# Mutating a helical minibinder against a UPF0125 protein

How do you cover exposed hydrophobic side chains when charged residues and backbone polar groups sit right beside them? That was the problem posed by this site on UPF0125 protein BN874_1140016, from Candidatus Competibacteraceae.

Target sequence: MHVGVVYADMRQQILLNLEVPEGSTVQHAIECSGILARCPEVNLKKNKIGIYGKIAKVSTLLSEGDRVEIYTPIMVDPKTIPQRKVALDDDDEDED

Starting binder, 92 residues: SDEFLKALEEALKDPEGRKYINSQIAIFMVEHFGGVNDPELNNLERELLRKVEKMPPSKYPEVVELLRKIRKAVKDGDWEKVKKLLREFLAQ

Predicted complex (target, then binder):
Amino acid sequence: MHVGVVYADMRQQILLNLEVPEGSTVQHAIECSGILARCPEVNLKKNKIGIYGKIAKVSTLLSEGDRVEIYTPIMVDPKTIPQRKVALDDDDEDED
Amino acid sequence: SDEFLKALEEALKDPEGRKYINSQIAIFMVEHFGGVNDPELNNLERELLRKVEKMPPSKYPEVVELLRKIRKAVKDGDWEKVKKLLREFLAQ
Repeated sequence: MHVGVVYADMRQQILLNLEVPEGSTVQHAIECSGILARCPEVNLKKNKIGIYGKIAKVSTLLSEGDRVEIYTPIMVDPKTIPQRKVALDDDDEDED
Repeated sequence: SDEFLKALEEALKDPEGRKYINSQIAIFMVEHFGGVNDPELNNLERELLRKVEKMPPSKYPEVVELLRKIRKAVKDGDWEKVKKLLREFLAQ
């Protein structure tokens, strides 16, 4: 079945489309997509996950056409969010 | 589409859900602006995200209404209206 995994914020917009077996979980789709390697700041124990806007658990079963959405909280306190841009895809602002 | 914005409205009723509005806005923009290569639109999106970070949560319903109007404008293919809606909201 075809699914998407998306992680988007002010600095990066990453949408990965993939095929997974029928009955795959949110966690399986995230792991298979390669998004964790691209975004090492993502942690499935800390980040909230949604399916098409609805909060979901990593154990949630996926359906054809689902989009897994990885959320970051809006608290932009420098002490709670790393200041460095470590996305190796692009360095838009600061040196690593 | 409508279901994403309805889910966002429900999530905003809960203080925990309100924490993620910027991620949900950014994802909305990926869905509706994906494939549009327009630097002004990209800048307006960034400005919206910055404004929402500083906005009191009591105003978040106004953001949802903006997104509804944007989705309608995108369905109509009216990208100038999308930019106008964003410029007007940002000017508040």

All structures and binding effects here were computed, not measured.

Binder helix 2 lay across the target's strands, from the loop at I74 past Y71 and V6 to R67. Helix 1 met the target's Y52, G53 and K54, and helix 3 reached its M10 and Q13. Every mutation below was made in the binder, on the best design so far.

## K19->R, Q24->A and E31->Q

These three helix 2 mutations were made together, and the predicted outcome was a decline in binding. Originally, K19 and Q24 hydrogen-bonded to the target's backbone at I74 and G53, and E31 formed a salt bridge with its R67. The variant could not be placed reliably, so no single cause emerged. It was dropped.

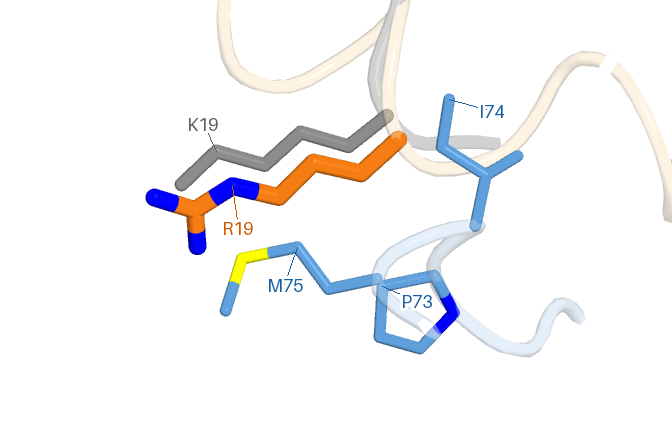
K19->R overlaid on the earlier pose near target P73, I74 and M75, with the old side chain gray, the new one orange and target residues blue. Here and below, any dashes link polar atoms that lie close in one sampled model; the discussion ignores those that don't recur across predictions.

## K19->H, N22->K and E31->Q

Calculations indicated that this trio disfavored complex formation. K19 and N22 had both engaged target I74, and the new arrangement was uncertain. Both discarded variants shared E31->Q, but both also changed position 19, so neither isolated the salt bridge.

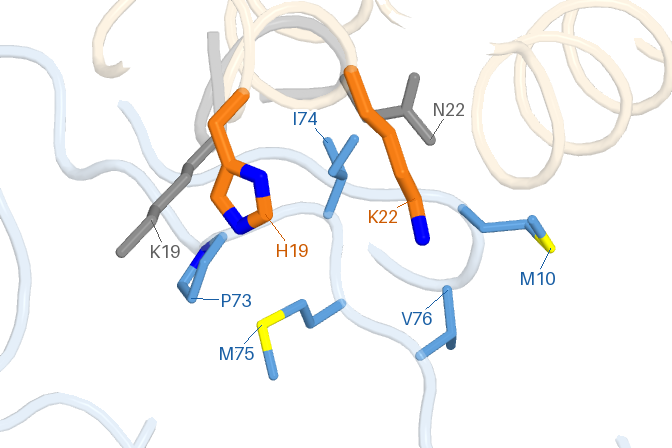
K19->H and N22->K overlaid on the earlier pose near target M10 and P73 to V76.

## E31->R

The E31->R variant showed poorer predicted binding and was set aside. It put a positive charge where glutamate had paired with target R67. Repulsion is a reasonable inference, although there was no dependable model of the complex to check.

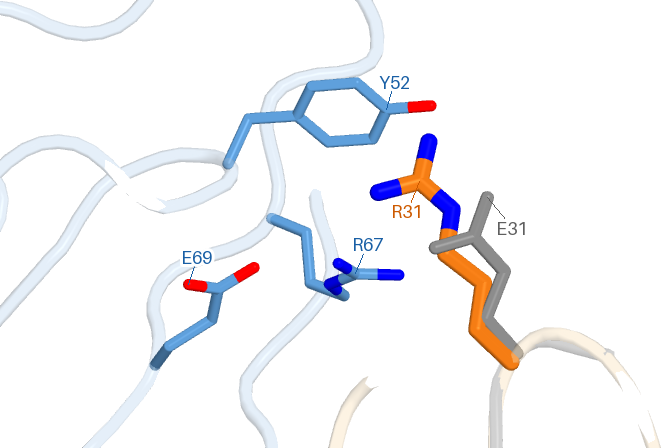
E31->R overlaid on the earlier pose near target Y52, R67 and E69.

## N42->R

Relative to the starting design, N42->R made the predicted interaction stronger. The asparagine, on helix 3, had no consistent target contact, whereas arginine hydrogen-bonded to target Q13. Its longer reach probably made the difference. This became the best design so far.

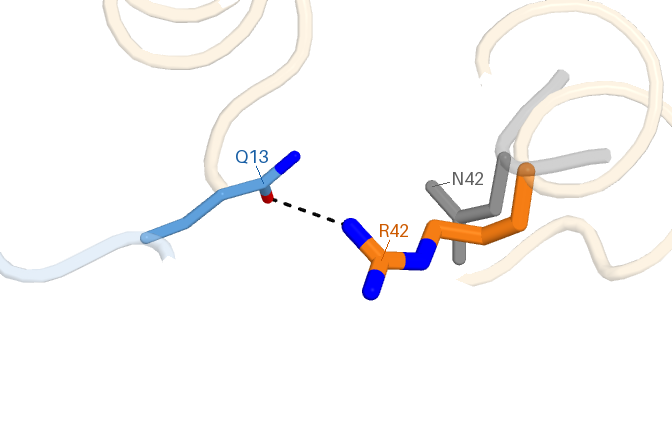
N42->R beside target Q13.

## S23->R, R50->I and E53->A

With these mutations, the computed outcome was a steep decline in binding. S23 had sat against target Y71 and hydrogen-bonded to T72, while R50 and E53 on helix 3 touched target M10 and I74. Arginine may have been too bulky for position 23, but the variant had no trustworthy pose and the effects could not be separated. None was kept.

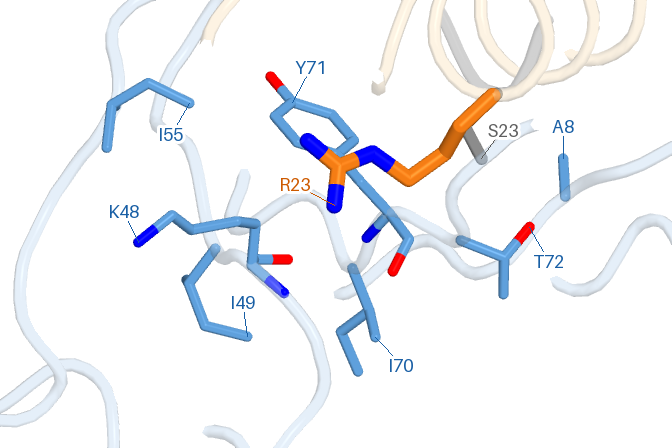
S23->R overlaid on the earlier pose near target A8, I70, Y71 and T72.

## R18->L, I27->L and V52->A

Modelling indicated that this combination strongly disfavored the complex, and it was discarded. R18 and V52 had only grazed target I74, while I27 rested on target V6, E69 and Y71. Leucine's different branching might have fitted poorly there, though the unreliable model left that open.

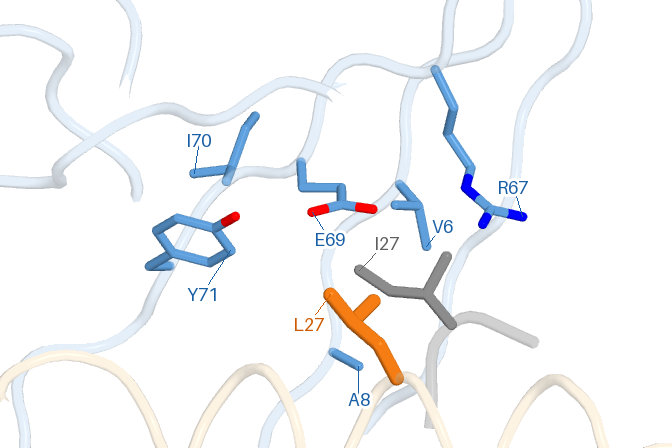
I27->L near target V6, E69 and Y71.

## V52->A

On its own, V52->A showed poorer predicted binding and was also dropped. Valine's marginal contact with target I74 disappeared, as did the contact between binder R50 and target M10. Perhaps valine helped position helix 3. The decline was smaller than in the preceding triple, suggesting that the other two mutations had added to it.

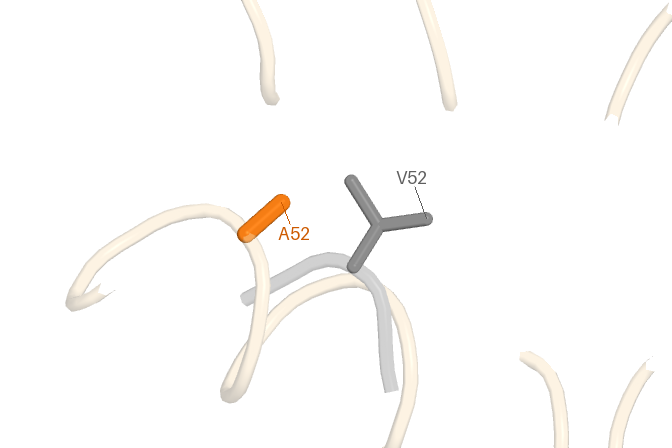
V52->A, with no target residue close enough to be drawn.

## Y20->F, Q24->R and E31->V

Against the best design so far, these mutations made the modelled interaction stronger, and all were carried forward. F20 kept tyrosine's contacts with target K48, Y71, T72 and P73. R24, like glutamine, hydrogen-bonded to the target's G53 backbone and lay against Y71. V31 replaced the salt bridge to target R67 with packing. Binder S23 also traded one hydrogen bond to target T72 for packing.

No single mutation could take the credit, but the salt bridge was evidently dispensable in this setting. That fits the idea that E31->R had suffered from added positive charge.

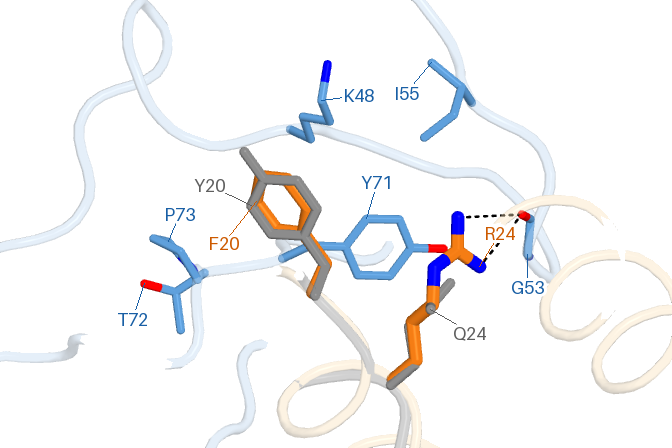
Y20->F and Q24->R near target K48, G53, Y71 and P73, with the old binder overlaid on the new pose.

## F20->W

Position 20 was changed to tryptophan, and the predicted outcome was a large decline. W20 touched the same target residues as phenylalanine, and binder E53 gained contact with target M10, so the contacts did not explain the loss. The larger ring may have been awkward to accommodate. F20 stayed.

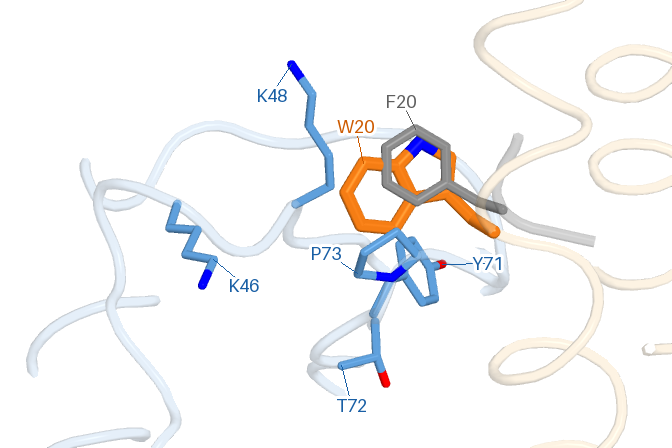
F20->W beside target K46, K48, Y71, T72 and P73.

## F20->I, A26->L and I27->E

Calculations indicated that this set heavily disfavored binding, with no reliable pose, and it was not kept. Besides removing the F20 ring, it added bulk where A26 met target A8 and D9, and put an acid where I27 met target V6, E69 and Y71. Crowding and repulsion from E69 were both plausible, but neither was tested alone.

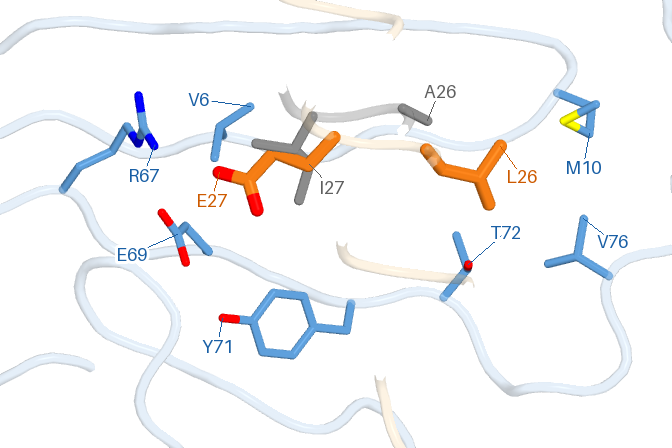
A26->L and I27->E near target V6, M10, E69 and Y71.

## F20->N

The F20->N variant showed roughly unchanged predicted binding. Of phenylalanine's target partners, asparagine retained only Y71. The ring's wider contacts apparently added little net benefit, and this position seemed to tolerate shrinking better than growing. F20 was retained.

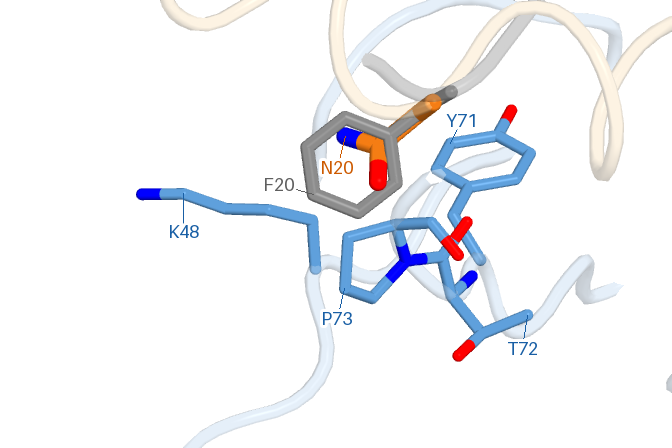
F20->N near target K48, Y71, T72 and P73.

## F4->V

Relative to the best design so far, F4->V left the predicted interaction neither stronger nor weaker. On helix 1, phenylalanine had covered target Y52, G53 and E69, while valine reached only Y52. That one contact may have sufficed. The mutation was not adopted.

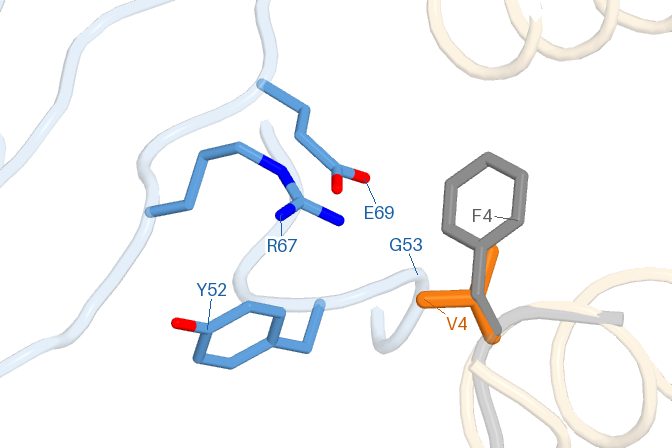
F4->V near target Y52, G53, R67 and E69.

## S23->G

Serine 23 was replaced with glycine, and the computed outcome was an improvement, which was carried forward. Serine had lain against target Y71 and T72 and hydrogen-bonded to the T72 backbone. Glycine made a backbone-to-backbone hydrogen bond with T72. On helix 3, R42 gained a hydrogen bond to the target's M10 backbone and packing on Q13, and E45 hydrogen-bonded to target Q13.

Glycine usually costs a helix some stability, but losing the side chain probably let this one settle closer to the target.

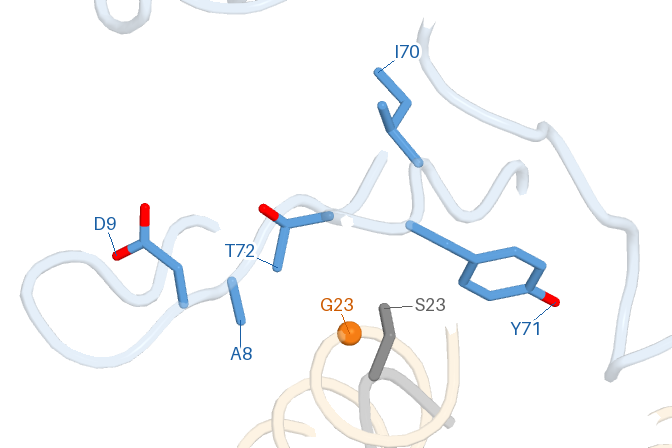
S23->G near target A8, D9, I70, Y71 and T72.

## V30->A

Modelling indicated that V30->A favored complex formation, and it was kept. Valine had touched target V6 and Q13, and alanine touched only Q13, so no new contact accounted for the gain. Relief of crowding or alanine's greater helix propensity could have been responsible.

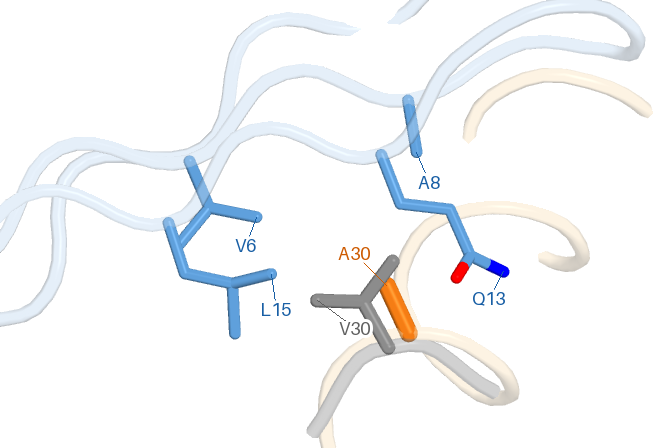
V30->A near target V6, A8, Q13 and L15.

## R18->Q, I27->V and G34->E

This triple variant showed better predicted binding and became the best design so far. Q18 brushed target I74 as arginine had, and the smaller V27 preserved contact with target V6, E69 and Y71. In the loop after helix 2, E34 lay against target L15, where glycine had made no lasting contact. Binder V31 also reached target V6. Closer packing may have helped, but the individual contributions were unresolved.

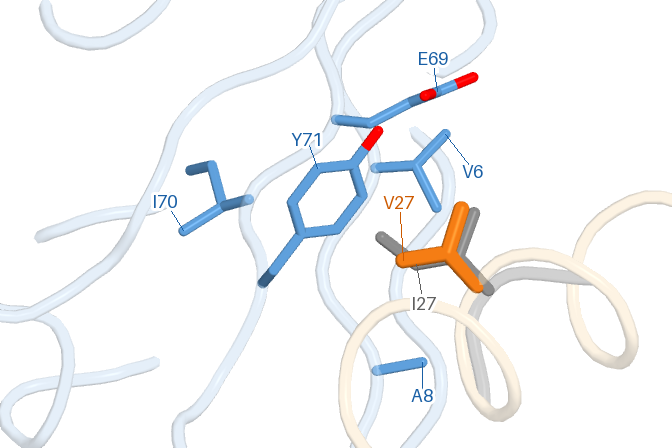
I27->V near target V6, A8, E69, I70 and Y71.

## F20->Y

Compared with the best design so far, F20->Y made the predicted interaction no stronger or weaker. Tyrosine kept the ring's contacts with target N47, K48 and Y71 to P73, and added a hydrogen bond to the target's K46 backbone. Binder E16 also met target K48. The new bond may merely have replaced one to water. F20 stayed.

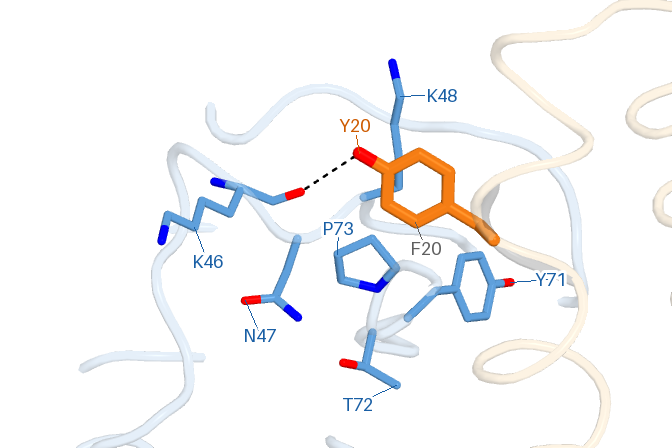
F20->Y near target K46, N47, K48 and Y71, with the old binder overlaid on the new pose.

## The final design and what this target wants

The best design overall carried R18->Q, Y20->F, S23->G, Q24->R, I27->V, V30->A, E31->V, G34->E and N42->R. It was predicted to bind far better than the start, with a confidently modelled interface.

Final sequence: SDEFLKALEEALKDPEGQKFINGRIAVFMAVHFEGVNDPELRNLERELLRKVEKMPPSKYPEVVELLRKIRKAVKDGDWEKVKKLLREFLAQ

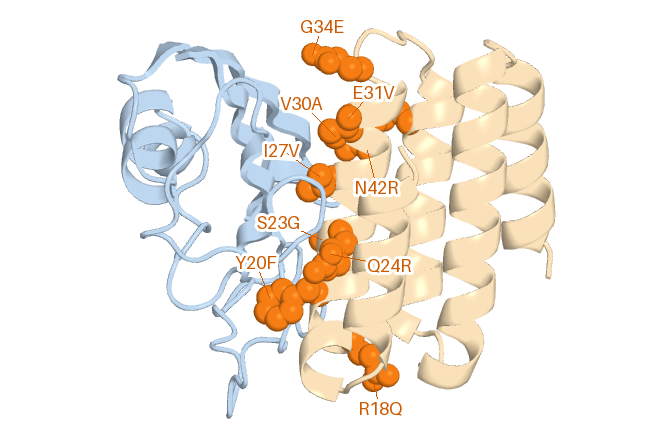
The final complex, with the target pale blue, the binder pale orange and side chains that differ from the start as orange spheres.

The predictions favored a compact face on binder helix 2: glycine at 23 against target T72, and alanine at 30 beside target Q13. The best design also had alanine at 26 and valines at 27 and 31, although these were never isolated. Binder residues 19, 23 and 24 hydrogen-bonded to the target's backbone at I74, T72 and G53.

On helix 3, the predictions favored a long hydrogen-bond donor, arginine, at 42 to reach target Q13, and valine over alanine at 52. Position 20 accepted phenylalanine, tyrosine or asparagine, and position 4 accepted phenylalanine or valine.

The clearest things to avoid, by these predictions, were tryptophan at 20 and arginine at 31, facing target R67. Bulk at 23 or 26 and an acid at 27 were also suspect, but only on evidence from combined mutations.